Researcher: The target is a DUF4397 domain-containing protein from Kribbella, possibly just one domain of it: MDGQDSGVPVDAVRAGPGQFRLAAERVEIDLLFATGGQTFRVISRPVDIGSGRYLVTVAVVAGPGAGSQLTVQVQVGSRLNRGRP

The starting design is an 81-residue minibinder: MSEEEKRQRFYETLAILVNAMRKSEKAFMRAVKEIDDEGIEIFIEIGEEEMKSGKLENYSPEVRMNINKILVVLKEELKQR

Modelled complex:
Amino acid sequence: MDGQDSGVPVDAVRAGPGQFRLAAERVEIDLLFATGGQTFRVISRPVDIGSGRYLVTVAVVAGPGAGSQLTVQVQVGSRLNRGRP
Amino acid sequence: MSEEEKRQRFYETLAILVNAMRKSEKAFMRAVKEIDDEGIEIFIEIGEEEMKSGKLENYSPEVRMNINKILVVLKEELKQR
Repeated sequence: MDGQDSGVPVDAVRAGPGQFRLAAERVEIDLLFATGGQTFRVISRPVDIGSGRYLVTVAVVAGPGAGSQLTVQVQVGSRLNRGRP
Repeated sequence: MSEEEKRQRFYETLAILVNAMRKSEKAFMRAVKEIDDEGIEIFIEIGEEEMKSGKLENYSPEVRMNINKILVVLKEELKQR
């Protein structure tokens, strides 16, 4: 009943076991993340386009289009699903 | 083609060319030669618009420095085709 000042951090409680919040230092080659039924791996050095946005080339390593590559924007602070190798 | 599609092609070309520039001048010029006329035209259109609107100030220092060189090179390439 007395957890008002020492309670579990809100972000830690709300973070699902399969998600993470994207930090700037994590935007790097080999980052894995999943969305829309696909899993992506970053394969290029990110291009910082400002305002926390990075352009990355990713390979689709699982799901529709596996084996293809595309360029996407990722936003620092967004929640991404963890990718599986 | 919609403005959203043009902007996506612009970003794709930007990422390709910046990464090629990071490797070498030879890699950069090779990447430029592989872009079709439409891709070059879209990049120039959007890049010029970004410059005129002042939106380049929102980009990283690396992109701001490189986008000017890229525009010059792409305009010259298109002119010679």

Where do they meet?

Modeller: Mostly on the target's strands, where Val47, Ile49 and Leu55 offer nonpolar side chains near Thr71 and a loop carrying Arg45. The binder presents its first helix and the loop around its Ser60. Every structure and binding outcome here is computed, not measured.

Researcher: With that design as the baseline, take Asn19Ser with Arg22Gln. Binder Asn19 hydrogen-bonds to the backbone of target Arg45. Arg22 bonds to the backbone of Arg45 and Pro46, and lies against Arg45 despite their like charges. Gain, loss or neutral?

Modeller: A predicted loss, with no reliable placement on the target. The shorter side chains may fail to reach that backbone, though their effects can't be separated.

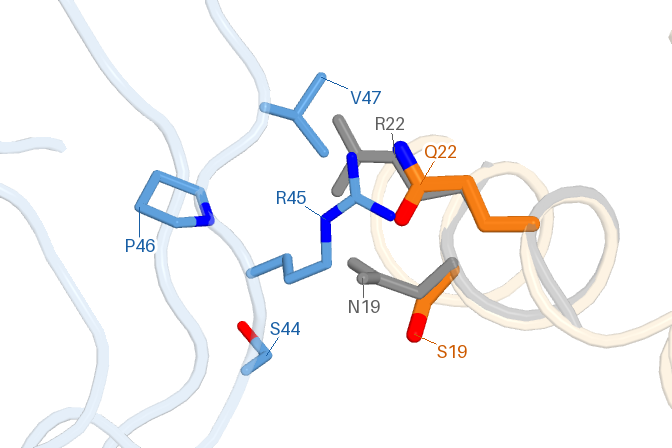
Asn19Ser and Arg22Gln overlaid on the baseline pose near target Arg45 and Pro46, with old side chains gray, new ones orange and target residues blue. These views use one predicted model apiece and draw its polar contacts as dashes; some don't hold up in repeat predictions, and the text doesn't count them.

Researcher: Next are Glu12Ala, Asn19Met and Val63Ile. Glu12 rests on target Thr71, Asn19 has its backbone bond, and Val63 grazes target Val47, Asp48 and Ile49. How does binding shift, if at all?

Modeller: It is predicted to stay about level, so the baseline stands. Ala12 nearly leaves Thr71, Met19 trades the bond for contact with Val47, and Ile63 settles against Ile49. Binder Tyr11 and Asn58 gain hydrogen bonds while Val18 and Arg22 lose packing, so the changes may cancel.

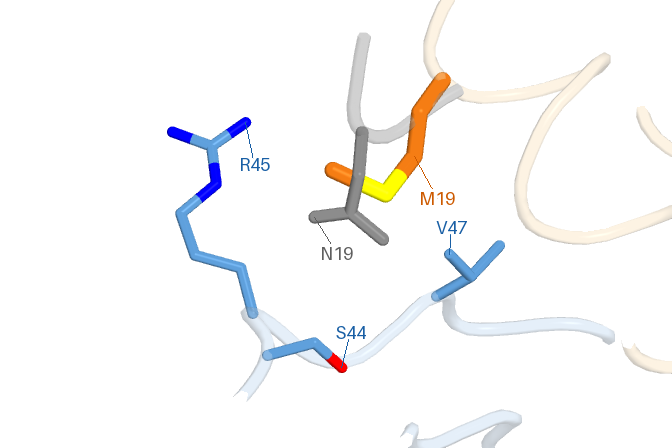
Asn19Met beside target Ser44, Arg45 and Val47.

Researcher: Does Asn19Ser with Arg22Glu, replacing both residues bonded to target Arg45, damage the interface?

Modeller: Yes, predicted binding suffers, and the pose is uncertain. Glutamate might attract Arg45, but it cannot donate hydrogen bonds to backbone carbonyls as arginine can. Ser19 could also be responsible.

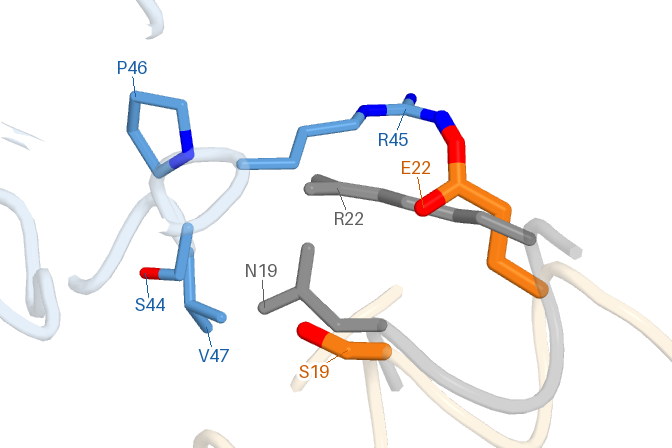
Asn19Ser and Arg22Glu near target Arg45 and Pro46.

Researcher: Val18 sits against target Val47, and Val63 skims Val47 through Ile49. Is Val18Phe with Val63His a weaker or stronger partner?

Modeller: Weaker, the prediction suggests, with no dependable pose. Two rings may crowd the space the valines occupy.

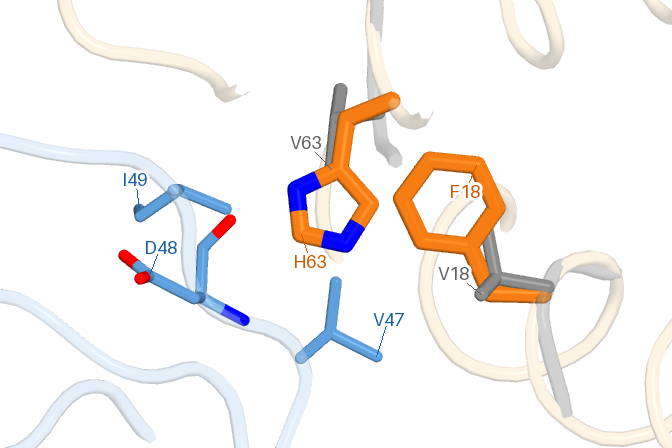
Val18Phe and Val63His overlaid on the baseline pose by target Val47, Asp48 and Ile49.

Researcher: Leu14 brushes target Ile49 and Leu55, and Tyr59 brushes Ile49. Would Leu14Glu with Tyr59Phe be a step backward?

Modeller: Yes, modelled binding worsens and the placement becomes doubtful. A charge facing those nonpolar residues is the likelier cause, since burying it means stripping away its water.

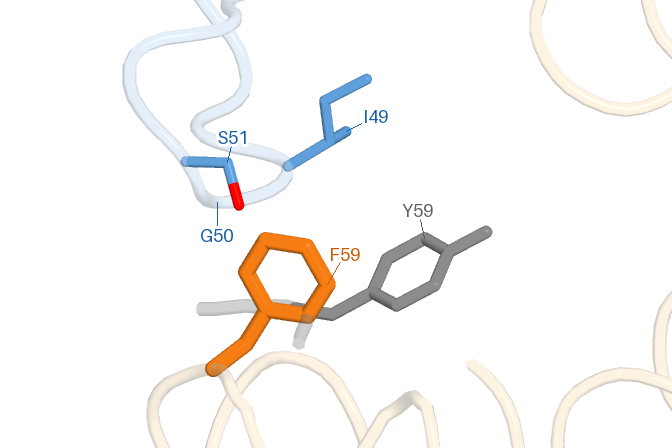
Tyr59Phe overlaid on the baseline pose near target Ile49, Gly50 and Ser51.

Researcher: Will the target be held less tightly after Leu14Met with Arg22Gln? Those replace the light touch on target Ile49 and Leu55 and the bonds to Arg45 and Pro46.

Modeller: Yes, less tightly by prediction, and without a convincing pose. Methionine stays nonpolar, so I suspect the loss of Arg22, although leucine's shape may matter too.

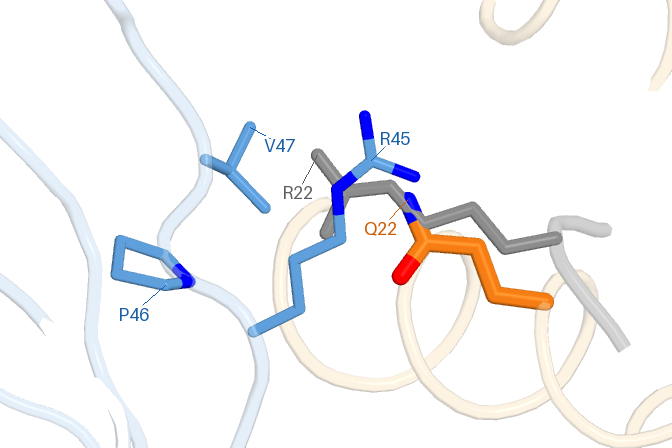
Arg22Gln beside target Arg45, Pro46 and Val47.

Researcher: Now Val18Ile, Ser60Lys and Val63Tyr. Both valines lie by target Val47, and Ser60 touches Asp48 and bonds to its backbone. How would you label this variant?

Modeller: As a computed loss, with no trustworthy pose. All three side chains grow, which may keep the binder from seating against this strand.

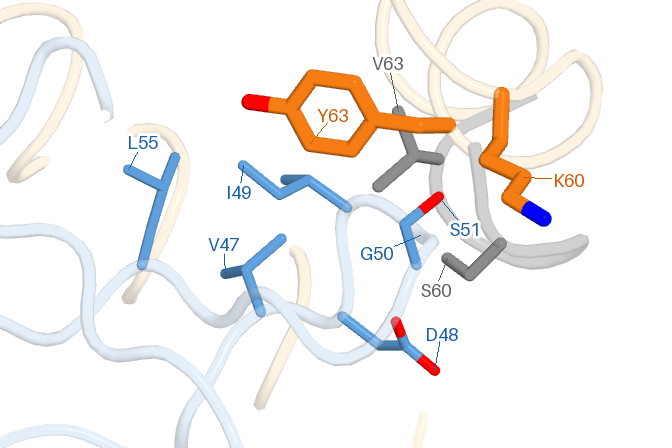
Ser60Lys and Val63Tyr near target Val47, Asp48 and Ile49.

Researcher: Which way does binding move with Leu14Gln and Asn19Asp, given Leu14's place by target Ile49 and Leu55 and Asn19's bond to Arg45?

Modeller: Downward in the model, which cannot place it reliably. Glutamine brings a polar group to a nonpolar patch, and aspartate lacks asparagine's hydrogen-bond donor. Either could contribute.

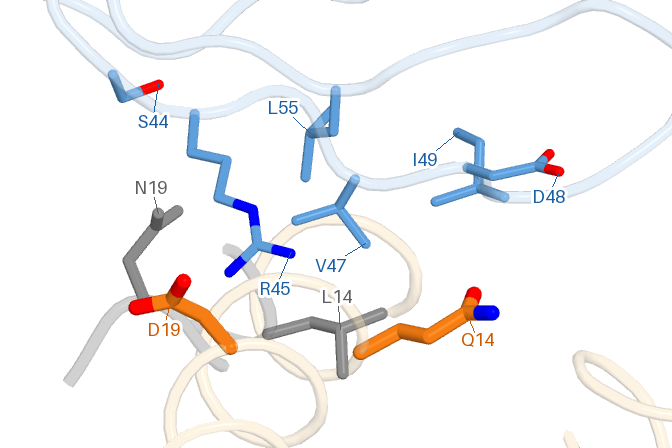
Leu14Gln and Asn19Asp near target Arg45, Ile49 and Leu55.

Researcher: Do Leu14His, Asn19Ser and Val63Thr together harm the interface? Leu14 and Val63 both graze target Ile49, and Asn19 bonds to Arg45.

Modeller: Yes, binding is expected to suffer, and no clear pose emerges. Making both neighbours of Ile49 more polar is one plausible cost, and shortening Asn19 is another.

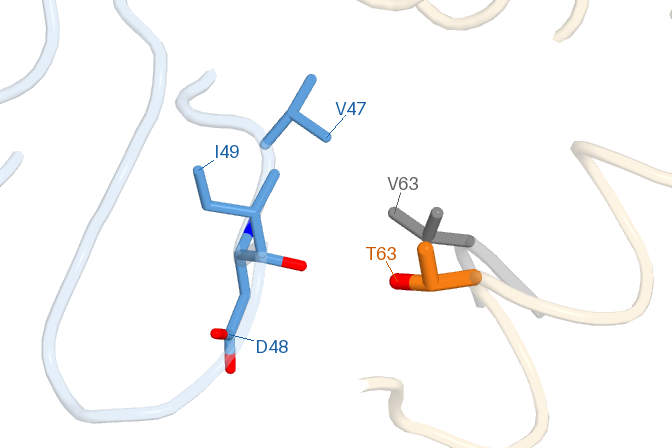
Val63Thr overlaid on the baseline pose by target Val47, Asp48 and Ile49.

Researcher: Arg7 has no lasting target contact, and Tyr59 only brushes target Ile49. Is Arg7Met with Tyr59Phe weaker or stronger?

Modeller: Stronger, as predicted, and it becomes the baseline. Phe59 rests on Ile49, while Met7 still has no consistent partner. Binder Asn58 gains a backbone hydrogen bond to target Arg53, and Ser60 eases off Asp48. Closer nonpolar packing may help, but neither edit is isolated.

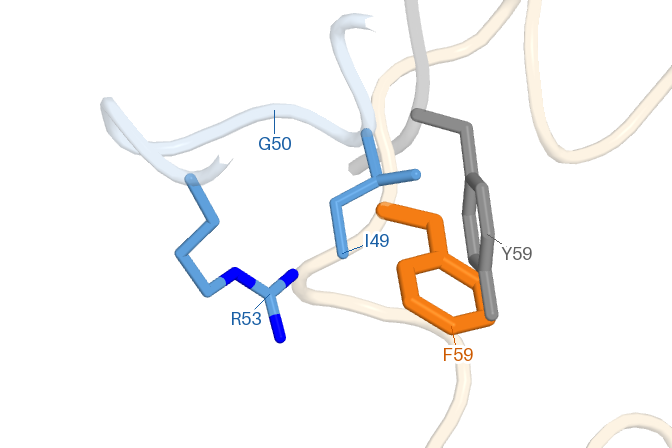
Tyr59Phe beside target Ile49, Gly50 and Arg53.

Researcher: Glu12 lies on target Thr71, and Asn58 has that backbone bond to Arg53. Would Glu12Arg with Asn58His set the binder back?

Modeller: Yes, predicted binding worsens. His58 keeps the bond, but Arg12 hardly reaches Thr71, and binder Gln8 loses a hydrogen bond to Thr71's backbone. The loss probably arises around that threonine.

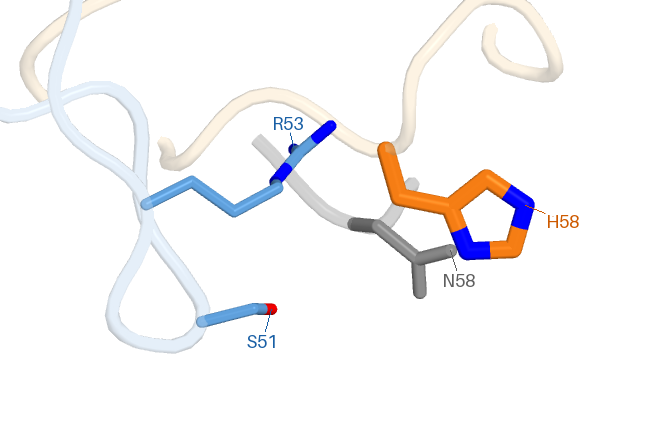
Asn58His beside target Ser51 and Arg53.

Researcher: Phe59 contacts target Ile49, while Ser60 now only skims Asp48 through Gly50. Does the grip loosen with Phe59Tyr and Ser60Asn?

Modeller: No, it tightens in the model, giving a new baseline. Tyr59 stays on Ile49, so either ring can pack there. Asn60 bonds to Asp48's backbone and makes a backbone-to-backbone hydrogen bond with Ile49, which plausibly secures the loop.

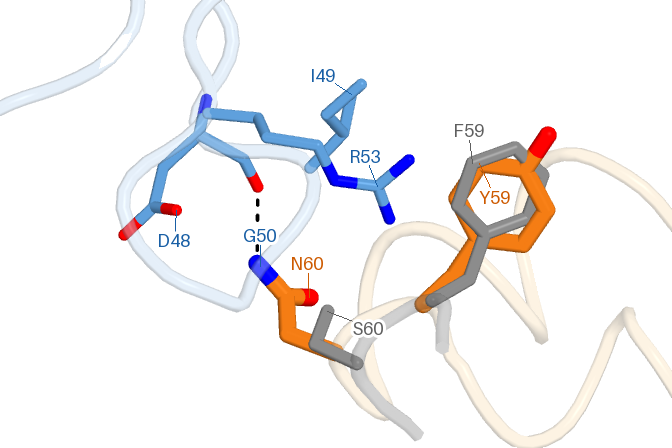
Phe59Tyr and Ser60Asn by target Asp48, Ile49 and Gly50.

Researcher: Leu14 and Ala15 both rest on target Leu55, and Arg22 still bonds to Arg45 and Pro46. Are Leu14Asp, Ala15Leu and Arg22Glu together a gain, a loss or neutral?

Modeller: A large predicted loss, with no credible pose. Aspartate against Leu55 and the removal of Arg22's donors are both suspects, so this says little about Leu15.

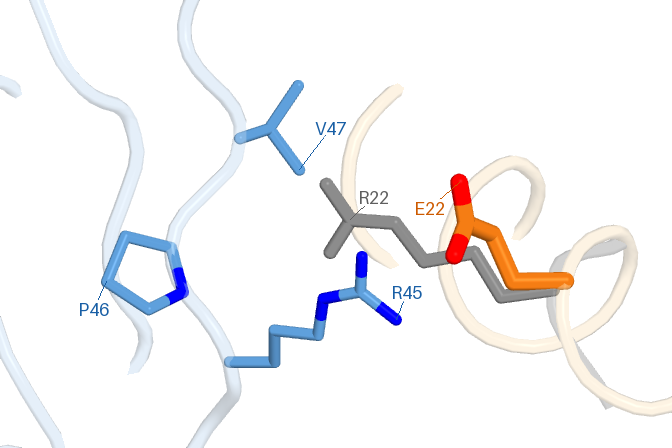
Arg22Glu overlaid on the baseline pose near target Arg45, Pro46 and Val47.

Researcher: How does binding shift with Ala15Tyr, Asn58Ser and Asn60Ser? Ala15 touches target Leu55, Asn58 bonds to Arg53, and Asn60 to Asp48 and Ile49.

Modeller: Sharply upward by prediction, and this becomes the baseline. Tyr15 spreads over target Arg45, Val47 and Leu55, hydrogen-bonding to Ser44 and Arg45's backbone. Ser58 loses its bond, and Ser60 keeps only the backbone link to Ile49.

Further along the helix, binder Glu3 and Glu4 reach target Pro17, and Glu4 forms a salt bridge with Arg14. Binder Gln8 loses its bond to Thr71, and Glu12 and Val18 lose their packing. Tyrosine filling space that alanine leaves empty seems the best explanation, though three edits come together.

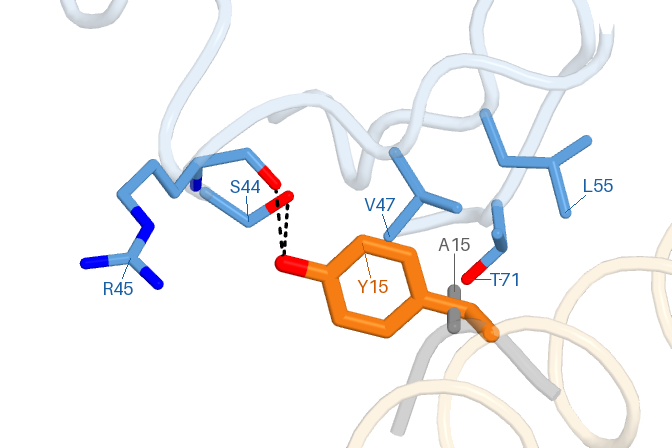
Ala15Tyr among target Ser44, Arg45, Val47, Leu55 and Thr71.

Researcher: Gln8 now touches target Leu70, Tyr15 has that network, and Arg22 only grazes Val47 and Asp48. Do Gln8Phe, Tyr15Ala and Arg22Gln damage the interface?

Modeller: Yes, computed binding suffers. Phe8 covers target Gly18, Leu70 and Val72, and binder Val18 regains Val47. However, Ala15 keeps only Leu55, Gln22 has no stable contact, and binder Glu4 loses a bond to Gly18's backbone. The added packing apparently can't make up for these losses.

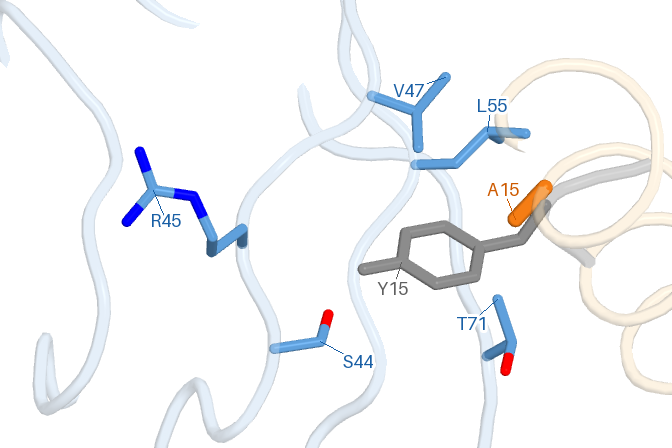
Tyr15Ala near target Ser44, Arg45, Val47 and Leu55.

Researcher: Is the variant with Arg9Met, Tyr15His and Glu38Leu stronger or weaker? Arg9 and Glu38 make no regular target contact, while Tyr15 spans target Ser44 to Leu55.

Modeller: Weaker, the model suggests. Met9 and Leu38 stay out of the interface. His15 contacts target Val47, Leu55 and Thr71 but lacks tyrosine's hydrogen bonds, probably because it is too short to reach Ser44 and Arg45.

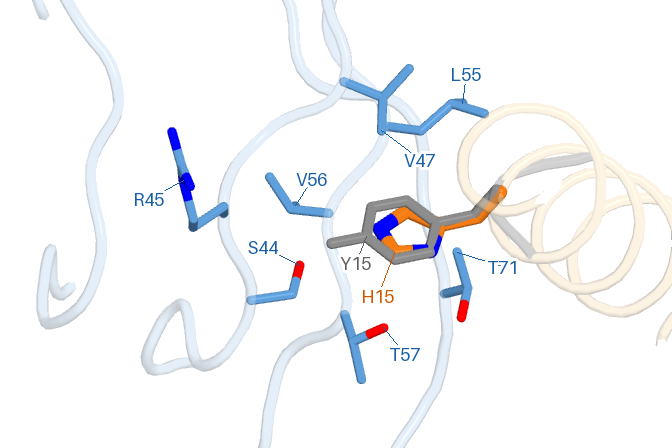
Tyr15His near target Ser44, Val47, Leu55 and Thr71.

Researcher: Tyr11 nestles among target Gly18, Gln19, Leu55, Thr71, Val72 and Gln73, hydrogen-bonding to both glutamines. Val63 rests on Ile49. Would Tyr11Arg with Val63Leu be a step backward?

Modeller: Yes, a large one in predicted binding, leaving no reliable pose. A flexible, charged arginine probably can't fill the ring's niche, though Leu63 may contribute.

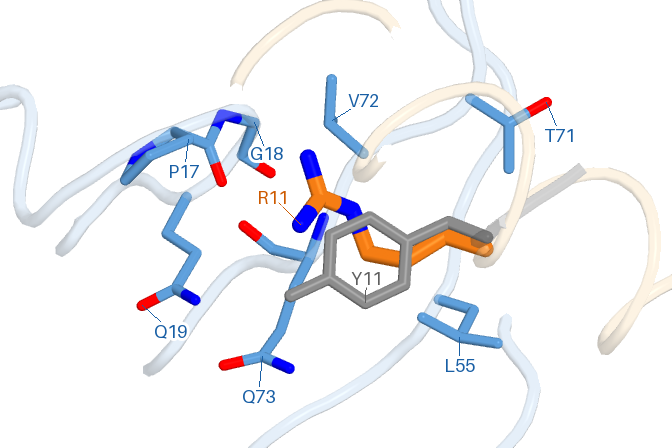
Tyr11Arg overlaid on the baseline pose among target Gln19, Leu55, Thr71 and Gln73.

Researcher: Is the target bound less tightly after Tyr15Lys with Val63Ile? Tyr15 bonds to target Ser44 and Arg45 while covering Val47 and Leu55, and Val63 contacts Ile49.

Modeller: Yes, far less tightly by prediction. Ile63 keeps Ile49. Lys15 bonds to target Ser44 and Thr57 and touches Leu55, Val56 and Thr71, but leaves Arg45 and Val47. Binder Glu3 and Glu4 also lose Pro17, and the salt bridge to Arg14 breaks. Hydrogen bonds without the ring seem insufficient at position 15.

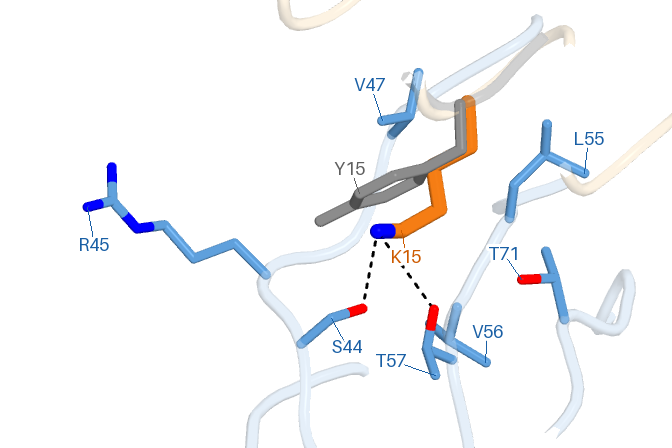
Tyr15Lys near target Ser44, Leu55, Thr57 and Thr71.

Researcher: Which design comes out best overall?

Modeller: The baseline that introduces Tyr15. Its net edits are Arg7Met, Ala15Tyr and Asn58Ser. It has a confidently modelled interface and is predicted to bind far better than the start: MSEEEKMQRFYETLYILVNAMRKSEKAFMRAVKEIDDEGIEIFIEIGEEEMKSGKLESYSPEVRMNINKILVVLKEELKQR

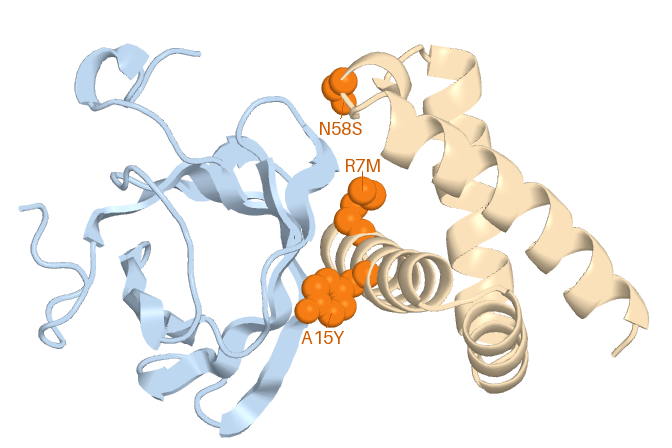
The whole final complex, with the target pale blue, the binder pale orange and side chains that differ from the start as orange spheres.

Researcher: So what does this target want from a binder?

Modeller: The predictions favor tyrosines at binder positions 11 and 15, each combining ring packing with hydrogen bonds. Tyr11 reaches target Gln19 and Gln73, Tyr15 reaches Ser44 and Arg45, and both join binder Leu14 on target Leu55. Near the helix's start, an acidic residue at 4 pairs with target Arg14, while Glu3, Glu4 and Met7 lie against Pro17. Target Ile49 suits an aromatic ring at binder position 59, a backbone bond from 60, and valine or perhaps isoleucine at 63.

The predictions argue against replacing either helix tyrosine, putting polar or charged residues at 14, or placing rings at 63. Arg22 also seems worth keeping wherever it bonds to the target's backbone. These cautions all come from combined edits, so blame on any single residue remains an inference.